Interviewer: The target is prefoldin subunit beta: MAENKLPEQQILMQFQAYQEQLQSILLQKENLRMQTLEMEKALEELEASKEKTAFKIVGPIMIKKTVDEIRTEMKERKESYELRVKTLNAAEERVSKKLKEMEDEIRKLVGK

The starting design is an 83-residue minibinder: SESRDDDLARALAALLKRAGSPVVVFVSRDDGSSESLAVPPDMSLEDLRRALVPFLRRPGRSTMVLVGLSESDARAFLRLLRQ

This is the structural model for those sequences.
Amino acid sequence: MAENKLPEQQILMQFQAYQEQLQSILLQKENLRMQTLEMEKALEELEASKEKTAFKIVGPIMIKKTVDEIRTEMKERKESYELRVKTLNAAEERVSKKLKEMEDEIRKLVGK
Amino acid sequence: SESRDDDLARALAALLKRAGSPVVVFVSRDDGSSESLAVPPDMSLEDLRRALVPFLRRPGRSTMVLVGLSESDARAFLRLLRQ
């Protein structure tokens, strides 16, 4: 009848916190993948357009740039997104392992 | 507001359609997120207006890149953003 003691509730709260962290990691990965796909489409359109000049707007300022400069910037950003996904994959693995270890502990506490 | 953003999107869409070429618009924000829009010549004005609304509604600092516009049209685009 005393199934929920304060120490057991603390373990369950920590388990839930890790679950929320995992969901956040998965969402961030999906957002980065979507942004990468949109960037690939934009790069294809830049190549198809044959334009050589672009205008970059930053706040009130317009800067004239070459399409080659823009293409290089977009490729570097795409690579940065890919590196962030690799970092998130490693974090996902660590959090998933921790959740499995805690699940086993929770099962022992509840199941006796 | 939503009404002001819709009116701005309509004006920007009309400008892009008058340019007559494929135009690539993409936006980069402080949080590292970015969005991109390719504007093929056969995109309807209404579809272009709807595609522009998300680019206008995101808060924070933004960087835009316009390809396929003349310098005068790019300056007109900037003037519309700033009103």

Where do they meet?

Designer: Binder strand 3 pairs with a target strand through backbone hydrogen bonds to F55 and I57. Binder helix 3 covers target F55, I57, P60 and M62, while strands 1 and 2 lie against the target's helices. All structures, and all verdicts on binding, are computed rather than measured.

Interviewer: How does the candidate F26L+E35R compare with the start?

Designer: It is predicted to bind better and becomes the working design. Leucine keeps strand 1 against target M74. On strand 2, arginine replaces a like charge near target E38 with a salt bridge, and binder S36 gains a backbone hydrogen bond to that glutamate. Charge matching plausibly helps, though neither mutation is isolated.

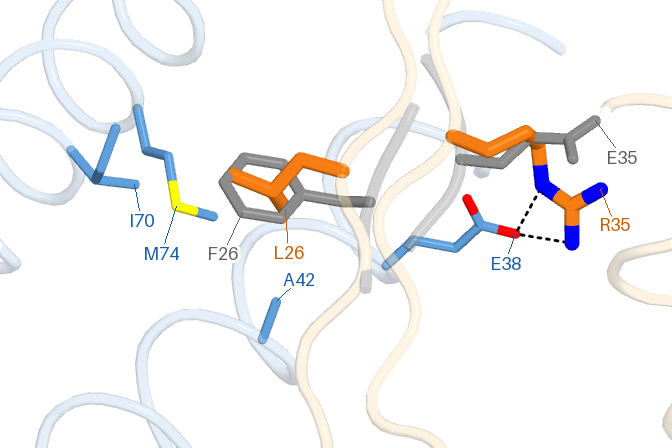
F26L+E35R with target E38, A42, I70 and M74, showing old side chains in gray, new ones in orange and target residues in blue. Only one of the repeated predictions is pictured each time, with dashes for its possible hydrogen bonds; the text goes by what most predictions agree on, which may be fewer bonds.

Interviewer: Where does M64V stand relative to the working design?

Designer: Ahead in the predictions, so it is carried forward. Either residue bonds through its backbone to target I57. Binder V67 gains contact with the target's own V67, and binder L78 with target P60, while binder L66 loses target I57. Valine's preference for strands may steady the pairing.

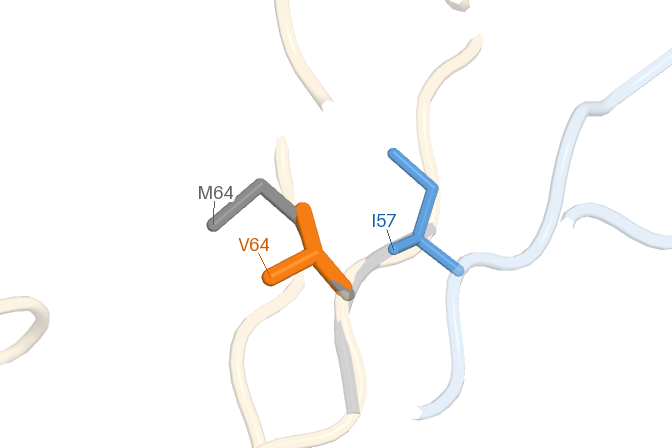
M64V with target I57.

Interviewer: Should I expect V65A+V67L to leave binding intact?

Designer: Expect a change for the worse. Binder V65 rests against target K56 and I70, which alanine hardly reaches. Leucine at 67 trades target E51 for I70. Lost packing at 65 is a plausible cause, but either mutation could contribute.

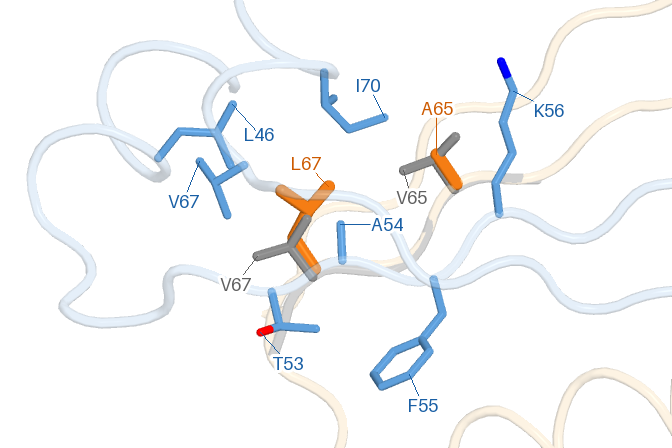
V65A+V67L with target L46, T53, A54, F55, K56, V67 and I70.

Interviewer: Would S21R+S33T bind any differently?

Designer: Essentially no differently, by prediction, so neither is kept. Both positions are peripheral: the loop arginine only grazes target E51, and threonine gives up a faint contact with target Q35.

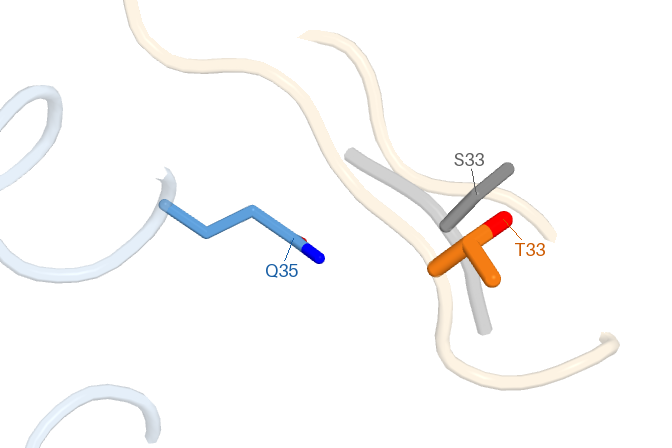
S33T with target Q35.

Interviewer: Which way does predicted affinity move with V64R+A74R?

Designer: Sharply downward. The candidate cannot be placed reliably on the target, so its contacts are unknown. Binder V64 pairs with target I57 and binder A74 faces target F55 and M62, so long, charged side chains probably suit this nonpolar region poorly.

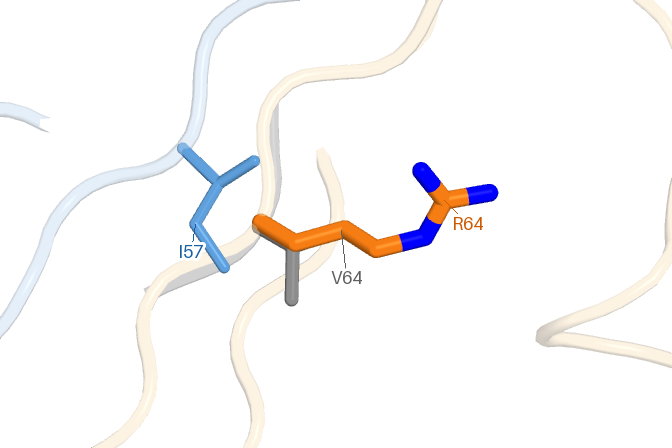
V64R with target I57.

Interviewer: With A74F, would the binder hold on more firmly?

Designer: Less firmly, the predictions say. The ring keeps target F55 and M62 and adds I57, and other packing appears too. However, binder S34 loses its hydrogen bonds to target Q35, and binder R35 its packing against target E38. Bulk under helix 3 may shift the binder at strand 2's expense.

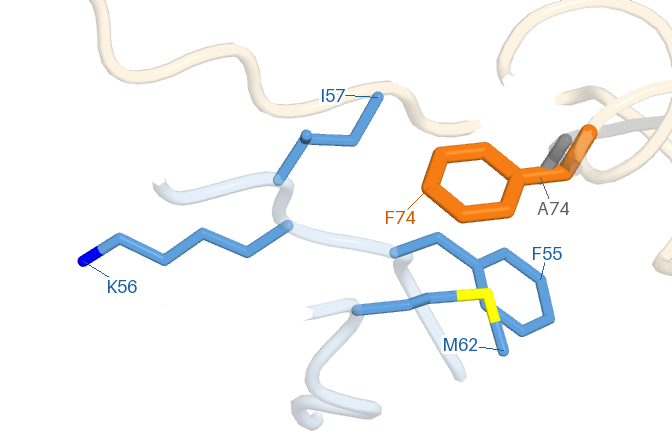
A74F with target F55, K56, I57 and M62.

Interviewer: How does S62A+L69N compare with the working design?

Designer: It is predicted to bind worse. Before and after, binder position 62 only skims target I57, V58 and G59, as position 69 does F55. Binder F77 gains target I57, while binder V67 and A74 lose target V67 and M62, respectively. These shifts offer no clear explanation.

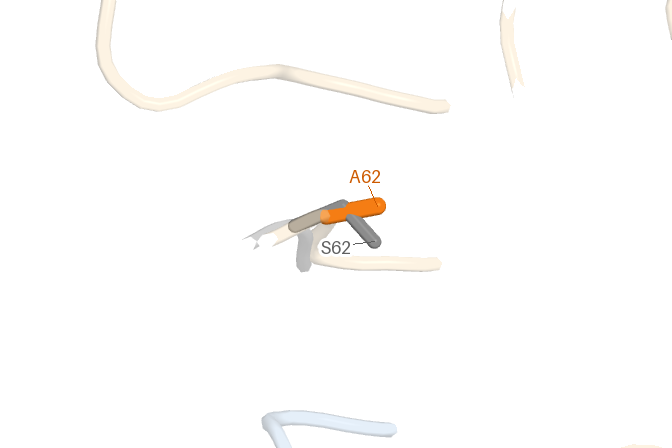
S62A, with no target residue near enough to draw.

Interviewer: Where does L66M+V67F stand?

Designer: Far behind in predicted binding. Methionine preserves the backbone bond to target F55, and phenylalanine keeps valine's partners while adding target S49. Binder E71 gains a salt bridge to target K64, but binder V24 loses target L46. The ring may crowd its pocket, though the contacts hardly explain so large a drop.

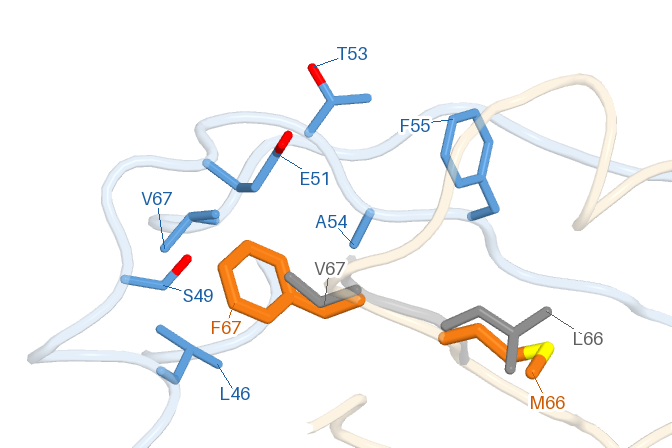
L66M+V67F with target L46, S49, E51, T53, A54, F55 and V67.

Interviewer: Should S34Q+L37A preserve binding or change it?

Designer: The computed change is for the worse. Binder S34 hydrogen-bonds to target Q35 and Y81; glutamine keeps only the backbone bond to Q35 and adds a bond to target R77. Alanine loses leucine's light touch on target E38, and binder S36 stops nestling against that residue. This pair alone cannot show which mutation matters.

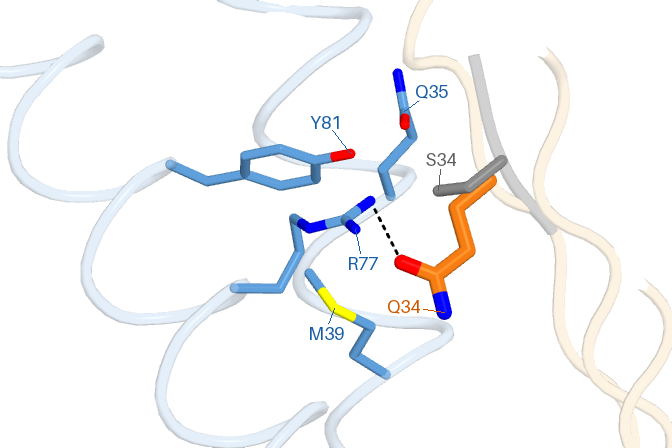
S34Q with target Q35, M39, R77 and Y81.

Interviewer: Would T63W bind any differently?

Designer: Yes, more weakly, as modelled. Threonine lies against target K56, and tryptophan also reaches V58. Yet binder S34 and S36 lose their backbone bonds to target Q35 and E38. Again, added bulk seems to disturb strand 2.

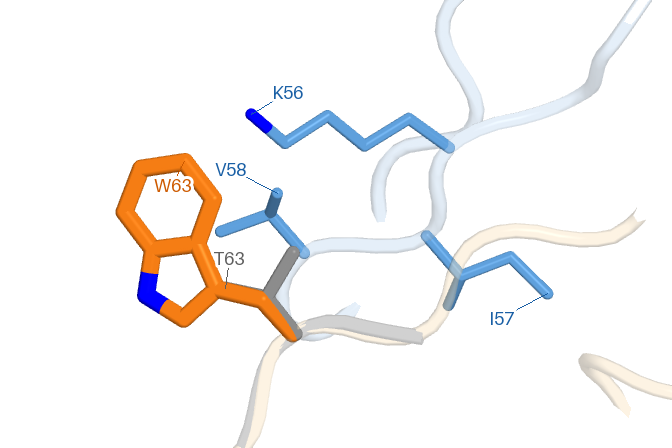
T63W with target K56, I57 and V58.

Interviewer: Which way does predicted affinity move with S34Q alone?

Designer: It stays put. Glutamine gives up target Q35, keeps a hydrogen bond to Y81, and both bonds to and leans on R77, apparently an even trade. That suggests the earlier pair suffers from L37A, alone or in combination. The working design keeps serine.

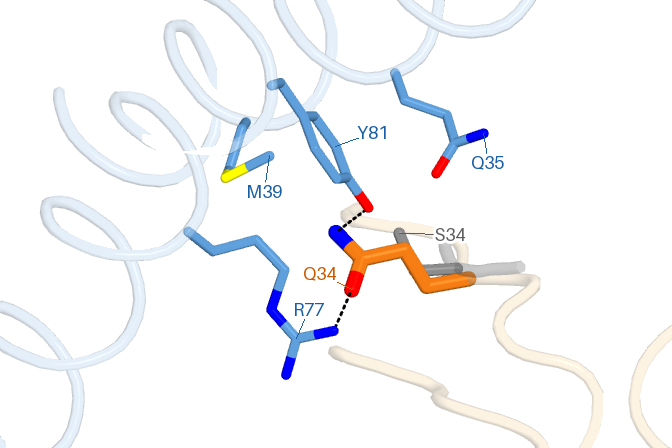
S34Q with target Q35, M39, R77 and Y81.

Interviewer: Would S34Q+R82N hold the target more firmly?

Designer: About as firmly as before, by prediction. Glutamine engages target R77 and retains the backbone bond to Q35, but loses Y81. On helix 3, arginine's contact with target P60 gives way to a hydrogen bond from asparagine to the backbone of target G59, which may compensate.

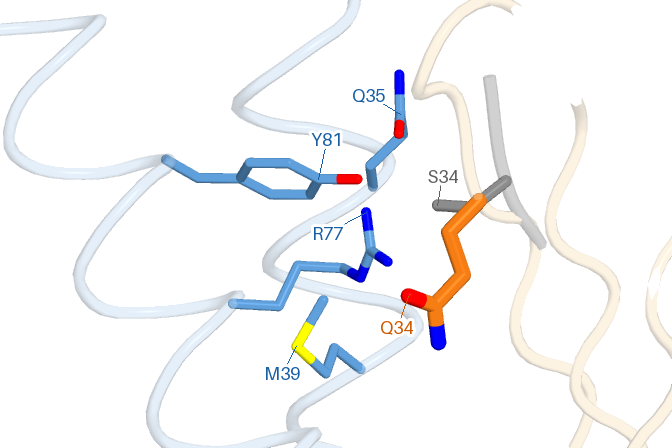
S34Q with target Q35, M39, R77 and Y81.

Interviewer: How does S36F compare with the working design?

Designer: It is expected to bind comparably. Phenylalanine keeps the backbone bond to target E38, still touches E38 and M39, and adds R77. Binder S34 loses hydrogen bonds to target Q35 and Y81, perhaps cancelling the gain.

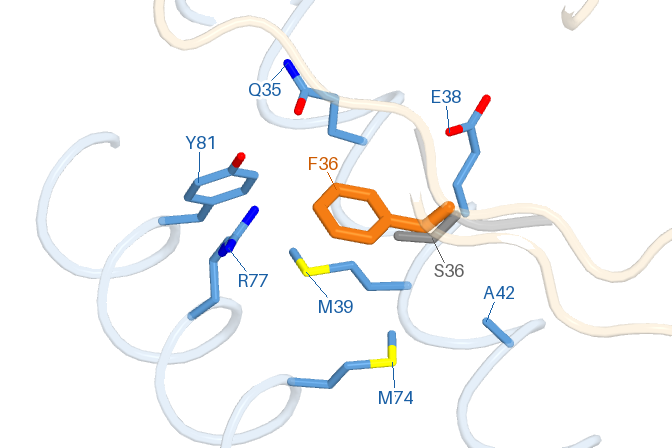
S36F with target Q35, E38, M39, A42, M74, R77 and Y81.

Interviewer: Where does S33T+S34Q stand?

Designer: Level in the predictions, so the working design still carries only F26L+E35R+M64V. Both positions let go of target Q35, while glutamine hydrogen-bonds to target R77 and Y81, much as it does alone.

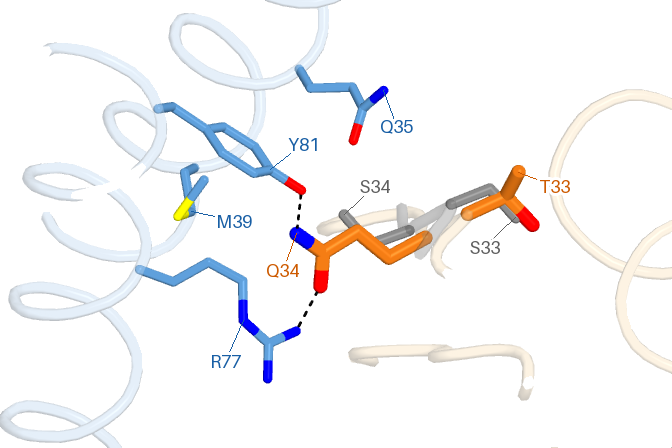
S33T+S34Q with target Q35, M39, R77 and Y81.

Interviewer: Should I expect L26I+S36L to leave binding intact?

Designer: No, predicted binding worsens. Isoleucine keeps target M74 and adds A42, while leucine at 36 stays on target E38 and swaps M39 for A42. Binder V24 loses target L46, and binder S34 a hydrogen bond to target Q35. Two side chains converging on one spot may crowd the interface.

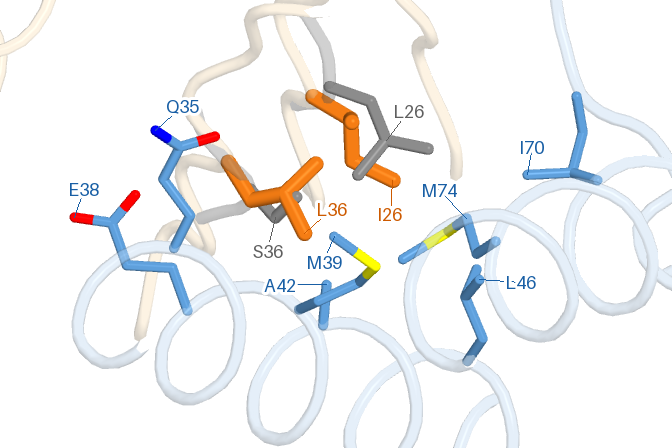
L26I+S36L with target Q35, E38, M39, A42, L46, I70 and M74.

Interviewer: Would L26H+S70Y bind any differently?

Designer: Yes, it is predicted to bind more strongly, and both mutations are kept. Histidine retains leucine's contact with target M74 and adds a hydrogen bond to R77. Loop position 70 only brushes target F55, as serine or tyrosine. Binder S34 trades a hydrogen bond to target Q35 for a backbone bond to Y81. Histidine's polar ring offers a plausible explanation, but tyrosine's share is unknown.

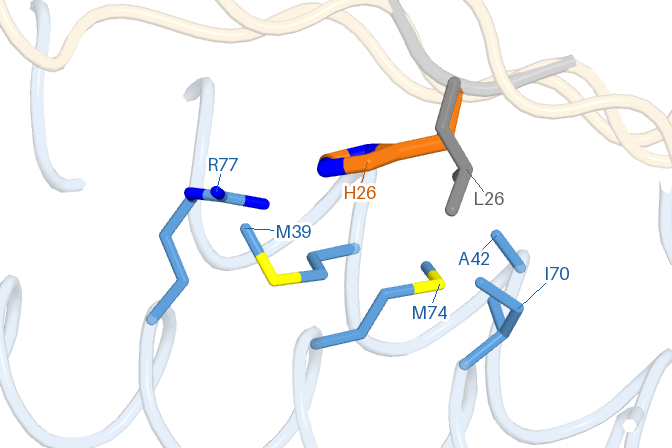
L26H with target M39, A42, I70, M74 and R77.

Interviewer: Which design is best overall?

Designer: The one carrying F26H+E35R+M64V+S70Y relative to the start. It is predicted to bind far better than the start, with a confidently modelled interface. Its sequence is: SESRDDDLARALAALLKRAGSPVVVHVSRDDGSSRSLAVPPDMSLEDLRRALVPFLRRPGRSTVVLVGLYESDARAFLRLLRQ

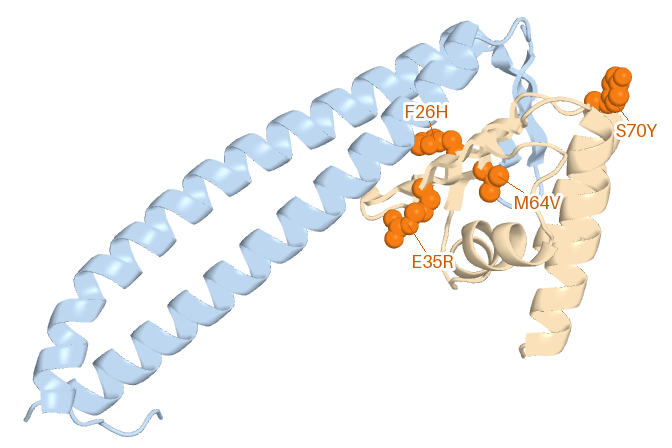
The whole final complex, with the target pale blue, the binder pale orange and side chains that differ from the start as orange spheres.

Interviewer: What does this target want from a binder?

Designer: The predictions favor a strand whose positions 64 and 66 pair with target I57 and F55, with valine at 64 and leucine at 66. Compact valines at binder 65 and 67 cover target I70 and L46. Helix 3 does best with a small alanine at 74 against target F55 and M62, beside leucines at 78 and 81 on target I57.

Along the target's helices, they favor polar complements: binder H26 meeting target M74 and R77, and binder R35 beside target E38, though each arrives with a second mutation. Serines at binder 34 and 36 supply hydrogen bonds, with glutamine and phenylalanine tolerated, respectively.

They disfavor large aromatics at binder 63 and 74 and, on the evidence of paired mutations, arginines at 64 and 74, enlarging 67, or trimming 37 and 65 to alanine. Extra contact in one place often costs contact in another.